Substitutions in a nanobody directed at Sphingomonas PemK

The target is the growth inhibitor PemK from Sphingomonas. The site is a patch of strands and adjoining loops that mixes nonpolar and charged side chains.

Target sequence: MKRGDVVIAAARGQFTGKPRPYVVVQGDWTLELAATVTLCPITTDLFGIGRVRVPVAAAPGTGLQADSEVEIDRITTLRRSNVAQVVGALPDTVMRRINRSLKNWLDL

Starting nanobody: QVQLVESGGGSVQAGGSLRLSCAASGYTFSRYVVGWFRQAPGKEREGVAALLSLVDLIYYADSVKGRFTVSLDNAKNTVYLQMNSLKPEDTALYYCAADRPGRSSDDPVNPYAYWGQGTQVTVSA

The two are predicted to dock like this:
Amino acid sequence: MKRGDVVIAAARGQFTGKPRPYVVVQGDWTLELAATVTLCPITTDLFGIGRVRVPVAAAPGTGLQADSEVEIDRITTLRRSNVAQVVGALPDTVMRRINRSLKNWLDL
Amino acid sequence: QVQLVESGGGSVQAGGSLRLSCAASGYTFSRYVVGWFRQAPGKEREGVAALLSLVDLIYYADSVKGRFTVSLDNAKNTVYLQMNSLKPEDTALYYCAADRPGRSSDDPVNPYAYWGQGTQVTVSA
Repeated sequence: MKRGDVVIAAARGQFTGKPRPYVVVQGDWTLELAATVTLCPITTDLFGIGRVRVPVAAAPGTGLQADSEVEIDRITTLRRSNVAQVVGALPDTVMRRINRSLKNWLDL
Repeated sequence: QVQLVESGGGSVQAGGSLRLSCAASGYTFSRYVVGWFRQAPGKEREGVAALLSLVDLIYYADSVKGRFTVSLDNAKNTVYLQMNSLKPEDTALYYCAADRPGRSSDDPVNPYAYWGQGTQVTVSA
């Protein structure tokens, strides 16, 4: 598991919370050591008032079957044990846009 | 106006099979997460399976892996649960549940907005 991976996770375990796709936004240096992982959700809900979204086109390498958006303003941290599997990775071009949006969202 | 209707429940002897159906109106399964749940008398409701259409994946509870299969018929807008090698412990009221369309998928507390009324499955020894 590394930064940019698309993973399936659920906040409270697979069937207590709804499993859904996220992108890993945590730096690789800490992922093997940390008990938690920092993620942004991915959704096909293409509207949301007051939200920061980064579009992602469906592509074979992403694991996503439809055009989606990364919810930057919904950045969250989950237990690593709540990550079920890696299904793909986002392209570097998309990750660079995510990086810029995260900097803007967090005023960095 | 979203309605989910389960059908296909019934009584069967152990080792038998049943196929449950969940037909939707006012909702399109192919874009969202659909779950199958069950509740036995005196027990908490538990997840059985989840279909994640965005990533083309299906998750199963450990207790049903290899015995139960989820499928989707897009033309009929119906999700199926094929249950094979049934055991008495599979006896429960079975529900389908669906994610909320047109809303954020990030509600960590209440994952499913729509629920069917359930269909009873009874497995005798």

Numbering is sequential along each chain and follows no antibody scheme. All structures and binding outcomes are predictions from a modeled interface, not measurements. At the start, the binder's CDR2 loop rests on target Ile8, Pro19, Pro21 and Leu64, while CDR3 forms salt bridges with target Lys18 and Arg74. Each design is made from and compared with the working design, the best so far.

The first design combines Val55 to Ile in CDR2 with Gly102 to Gln in CDR3, and comes out behind in the prediction. Val55 lies against target Ile8 and Pro21, and Gly102 grazes target Asp45. The variant cannot be placed reliably, so either larger side chain could be responsible.

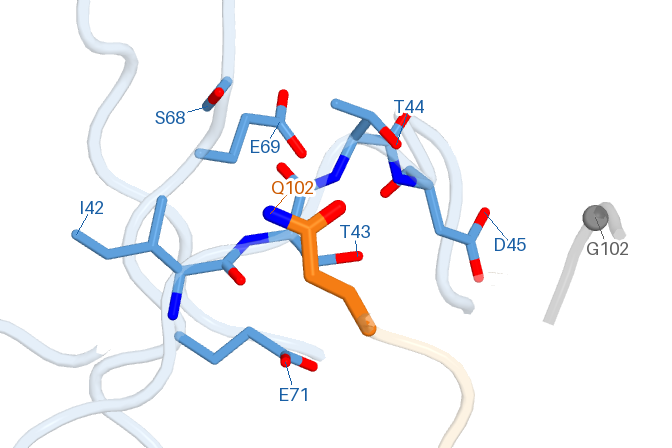
Gly102 to Gln is overlaid on the earlier pose near target Thr43, Thr44 and Asp45, with the old residue gray, the new one orange and target residues blue. Here and below, any dashes link polar atoms that lie close in one sampled model; the description keeps to bonds found in a majority of the models.

Val55 to His is predicted to weaken binding. No dependable pose emerges, but a bulkier, polar ring plausibly suits the nonpolar surface of target Ile8 and Pro21 less well than valine.

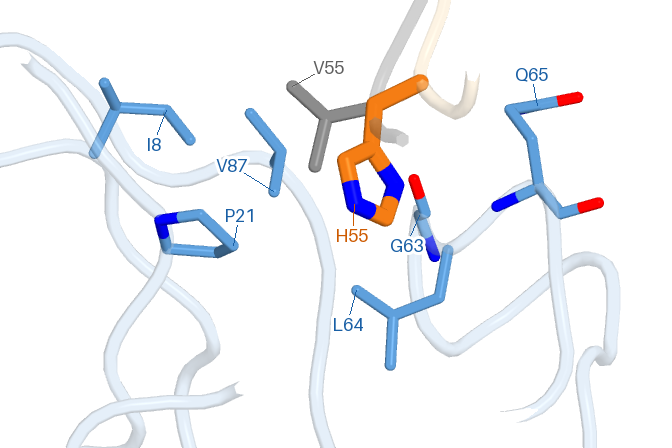
Val55 to His is overlaid on the earlier pose near target Ile8, Pro21 and Val87.

For Arg103 to Trp in CDR3, the predicted effect is negative. The arginine only brushes target Asp45, and the variant's placement is uncertain, leaving lost charge and added bulk as possible causes.

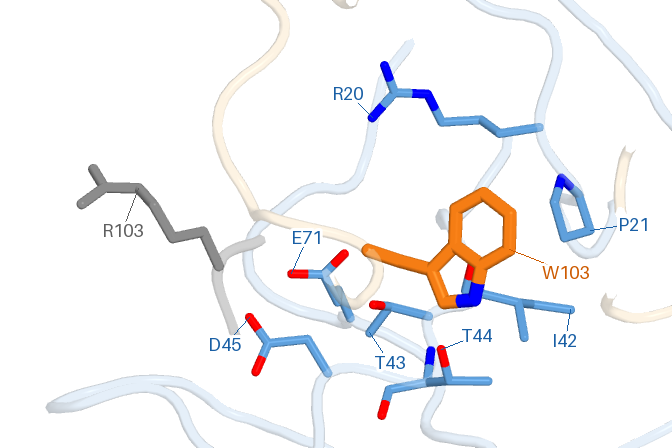
Arg103 to Trp is overlaid on the earlier pose near target Arg20, Thr43 and Asp45.

Leu52 to Ile in CDR2 is predicted to strengthen binding and is kept. Leucine touches target Ile8 and Pro19, whereas isoleucine, which branches nearer the backbone, retains only Pro19. The contacts do not explain the gain.

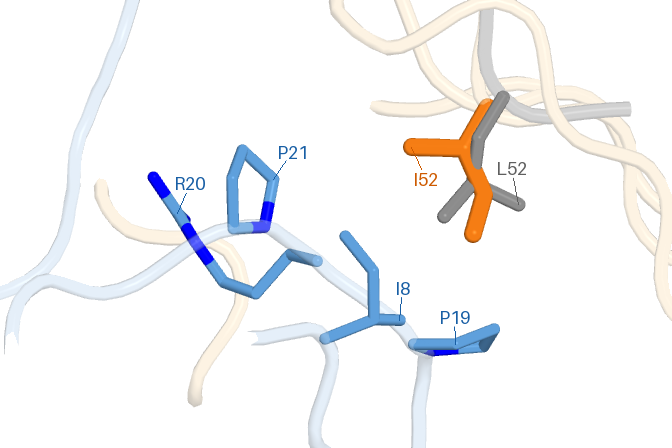
Leu52 to Ile is shown with target Ile8 and Pro19.

Pro101 to Ile in CDR3 comes out ahead in the prediction and joins the working design. Proline scarcely reaches target Asp45, while isoleucine rests on target Pro21 and makes a backbone hydrogen bond with target Arg20. Binder Arg100 gains a backbone hydrogen bond with target Lys18 and a salt bridge to target Asp45, although binder Arg31 loses its hydrogen bonds to target Thr44. Removing the proline ring probably frees the loop to settle against the target.

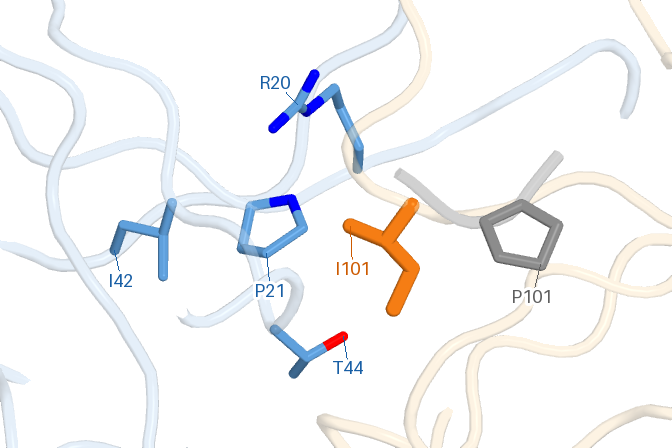
Pro101 to Ile is shown near target Arg20 and Pro21, with the old binder overlaid on the new pose.

With Arg31 to Asn in CDR1 and Gly102 to Asp, the nanobody is predicted to bind more weakly. Position 31 stays at the fringe of target Thr44. Asp102 hydrogen-bonds to target Thr43 but brings a negative charge close to target Asp45. Repulsion is a plausible cost, though the substitutions are not tested separately.

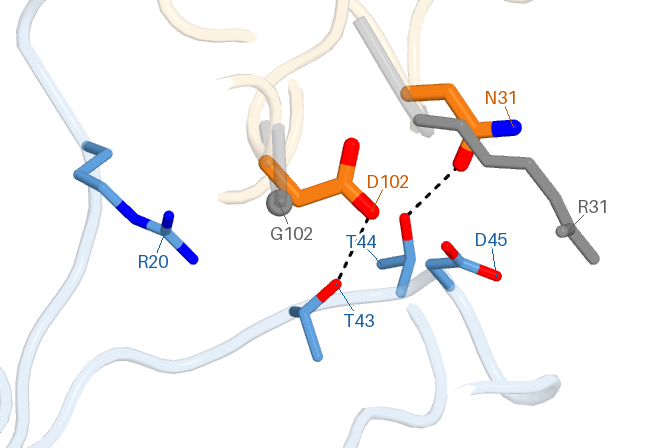
Gly102 to Asp and Arg31 to Asn are shown with target Thr43, Thr44 and Asp45.

Ile101 to Trp with Ser104 to Phe comes out far behind in the prediction. Trp101 keeps the backbone bond to target Arg20 and lies against both Arg20 and Pro21. Phe104 leans on target Arg74 but cannot replace serine's hydrogen bond to it. That loss, or the bulk of two aromatic side chains in CDR3, may outweigh the added packing.

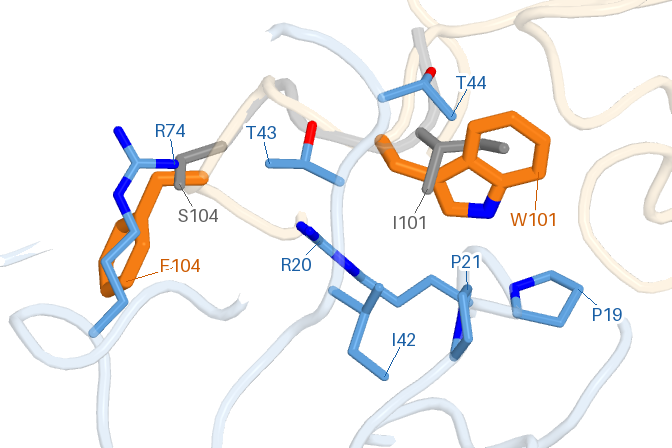
Ile101 to Trp and Ser104 to Phe are shown with target Arg20, Pro21 and Arg74.

Asp56 to Phe in CDR2 has a negative predicted effect. The ring makes fuller contact with target Gln65, but binder Arg100 and Ile101 lose their backbone bonds with target Lys18 and Arg20. New bonds to target Thr43 and Thr44 apparently fail to compensate.

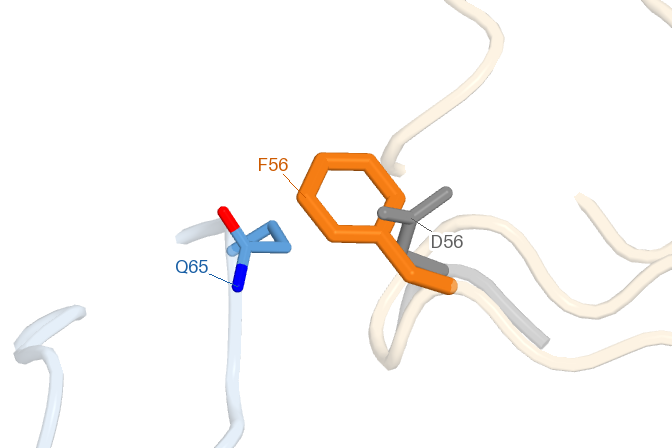
Asp56 to Phe is shown beside target Gln65.

Tyr32 to Leu in CDR1 is predicted to weaken binding. Neither side chain consistently touches the target, yet a backbone bond with target Lys18 passes from binder Arg100 to Pro111. The tyrosine may act indirectly by supporting the shape of CDR3.

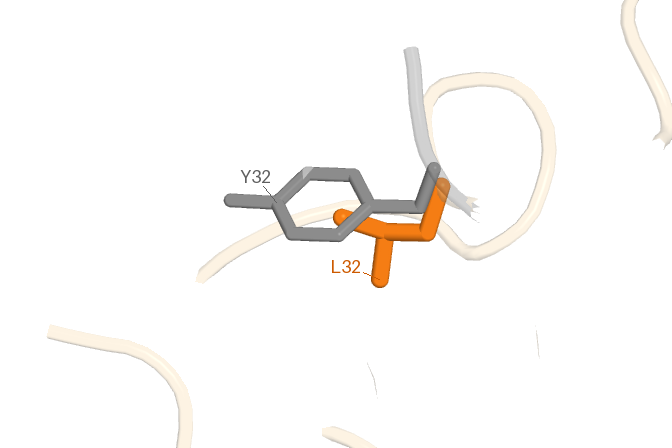
Tyr32 to Leu is shown with no target residue close enough to draw.

The predicted effect of Arg100 to Pro is strongly negative. Both the salt bridge to target Asp45 and the backbone bond with target Lys18 disappear, and proline makes no lasting contact. It has no charge or hydrogen-bond donor and restricts the backbone, all of which could contribute.

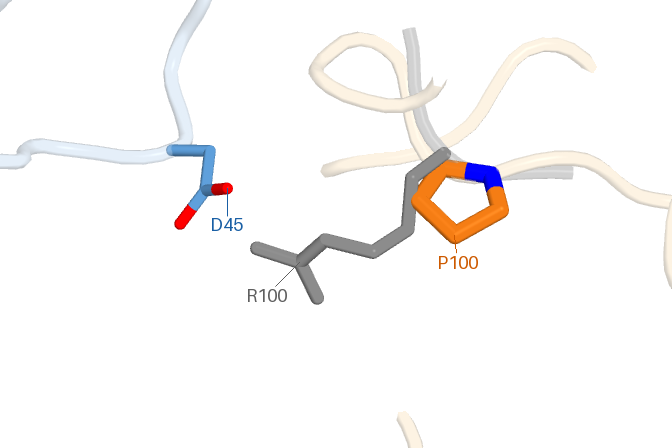
Arg100 to Pro is shown with target Asp45.

A design carrying Leu54 to Ser and Ile101 to Trp is predicted to bind much more weakly. Leu54 nestles against target Thr44, Leu64 and Ala66, with a main-chain hydrogen bond to target Gln65. The variant has no reliable pose. Small, polar serine probably cannot replace that packing, but Trp101 also appears in an earlier large loss and may share the blame.

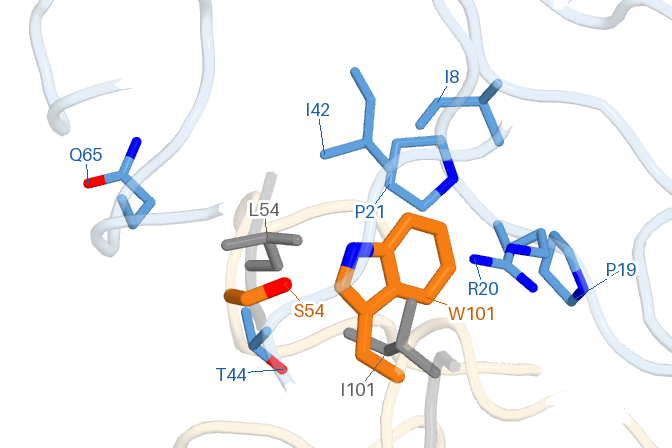
Leu54 to Ser and Ile101 to Trp are overlaid on the earlier pose near target Pro21, Thr44 and Gln65.

Arg31 to Asp with Tyr59 to Ile is predicted to strengthen binding, and both are carried forward. Position 31 still only grazes target Thr44. In CDR2, Ile59 keeps target Phe15 and Pro19 but gives up tyrosine's contacts with target Ile8 and Ala84 and its hydrogen bond to Gln85. Binder Val33, Ile52 and Val55 gain contacts with target Pro19, Ile8 and Val87, respectively, while binder Ile101 loses its bond with target Arg20. Closer nonpolar packing may explain the gain, but neither substitution can be credited alone.

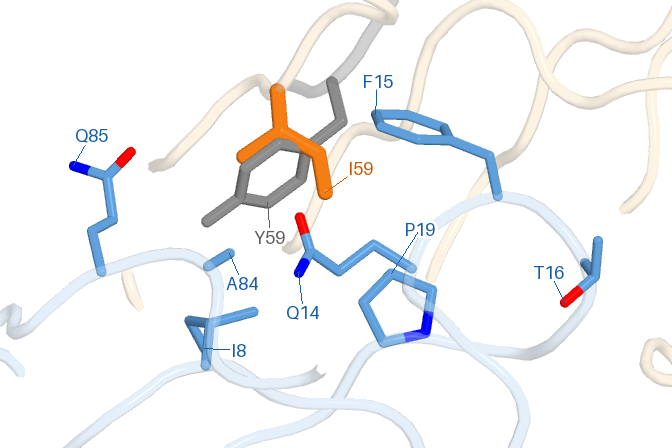
Tyr59 to Ile is shown with target Ile8, Phe15, Pro19 and Gln85.

Leu54 to Gln with Asp106 to Trp falls far behind in the prediction. Gln54 keeps the main-chain bond to target Gln65 and adds a hydrogen bond to target Ser68, but leaves target Leu64 and Ala66. Position 106 is marginal to the interface before and after. The lost hydrophobic packing seems the likelier cause, though it is not isolated.

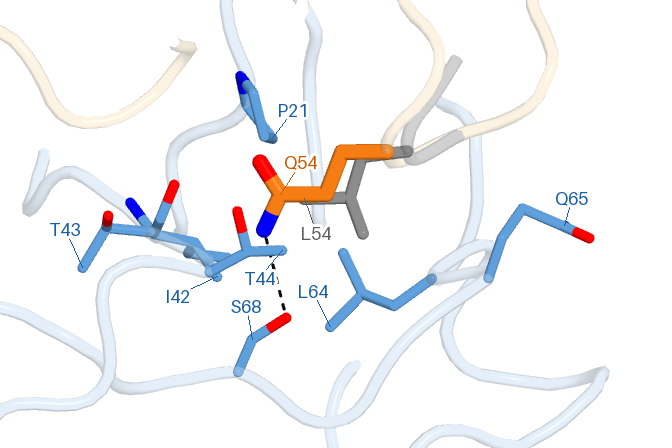
Leu54 to Gln is shown with target Leu64, Gln65 and Ser68.

Together, Ile52 to Pro and Pro108 to Ser are predicted to weaken binding greatly. Pro52 still meets target Ile8 and Pro19, while Ser108 largely loses proline's contact with target Arg12. Binder Val33, Val55 and Asp56 also lose packing, which suggests that moving prolines alters loop shape.

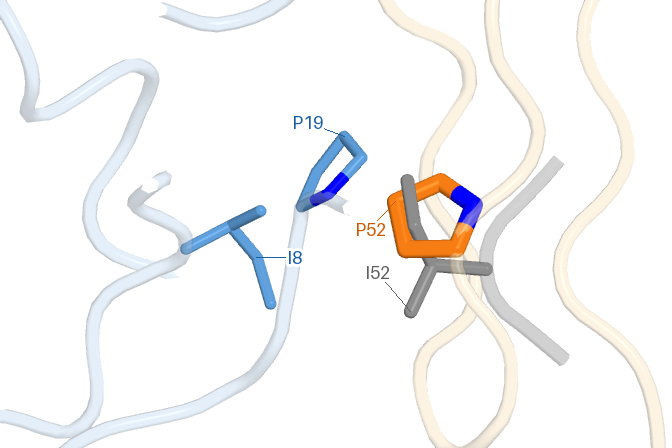
Ile52 to Pro is shown with target Ile8 and Pro19.

Ile59 to Tyr with Arg103 to Ile has a strongly negative predicted effect. Tyrosine recovers its former contacts, but binder Val55, Leu57 and Ala61 lose theirs with target Val87, Ile8 and Phe15. Position 103 loses a backbone bond with target Lys18 and sets a nonpolar side chain against the charged target Asp45. Either substitution could be costly.

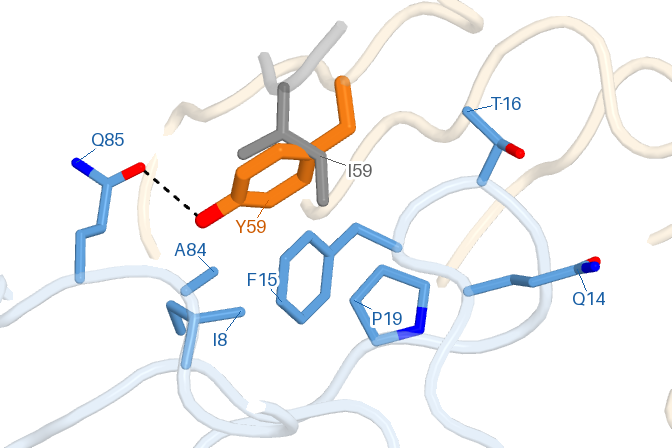
Ile59 to Tyr is shown with target Ile8, Phe15, Pro19 and Gln85.

With Ser104 to Asp and Val109 to Ala, both in CDR3, the nanobody is predicted to bind more tightly and becomes the working design. Serine's hydrogen bond to target Arg74 gives way to salt bridges with both Arg20 and Arg74, and binder Gly102 gains a backbone bond with target Arg20. Position 109 has no consistent target contact in either form, so charge pairing is the likelier explanation, although alanine could help indirectly.

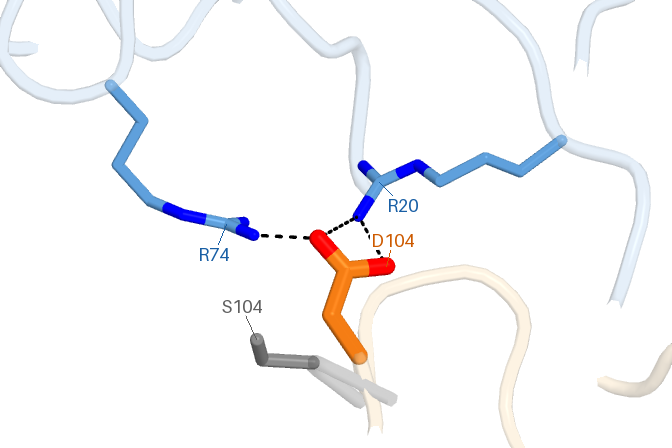
Ser104 to Asp is shown with target Arg20 and Arg74.

This last design is the best overall and is predicted to bind far more tightly than the start. It carries Arg31 to Asp, Leu52 to Ile, Tyr59 to Ile, Pro101 to Ile, Ser104 to Asp and Val109 to Ala.

Final nanobody: QVQLVESGGGSVQAGGSLRLSCAASGYTFSDYVVGWFRQAPGKEREGVAALISLVDLIIYADSVKGRFTVSLDNAKNTVYLQMNSLKPEDTALYYCAADRIGRDSDDPANPYAYWGQGTQVTVSA

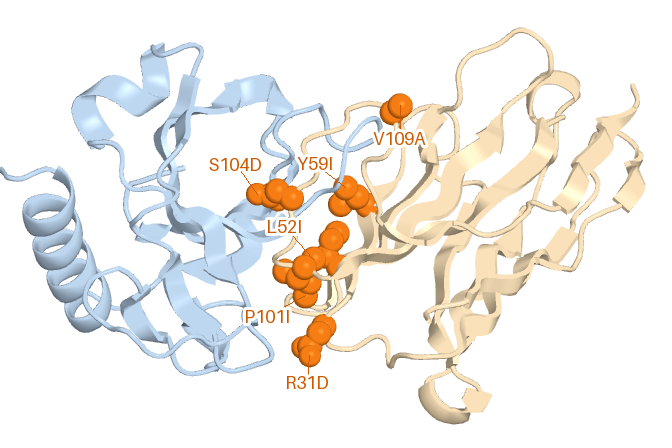
The final complex is shown with the target pale blue, the binder pale orange and side chains that differ from the start as orange spheres.

The predictions favor an aliphatic CDR2 face against this target. Binder Ile52, Val55, Leu57 and Ile59 cover the nonpolar surface around target Ile8, Phe15, Pro19 and Val87, and binder Leu54 sits against target Leu64 and Ala66. In CDR3, they favor isoleucine at 101 against target Pro21, glycine at 102 and arginine at 103, surrounded by complementary charges: binder Asp99 with target Lys18, binder Arg100 with target Asp45, and binder Asp104 with target Arg20 and Arg74.

Single substitutions predicted to weaken binding argue against proline at 100, aromatic rings at 55, 56 or 103, and leucine in place of Tyr32. Paired substitutions argue less firmly against polar residues at 54, proline at 52, aromatic bulk at 101 or 104, and an acidic residue at 102 beside target Asp45. An added local contact is not enough in these predictions if packing or hydrogen bonds are lost elsewhere.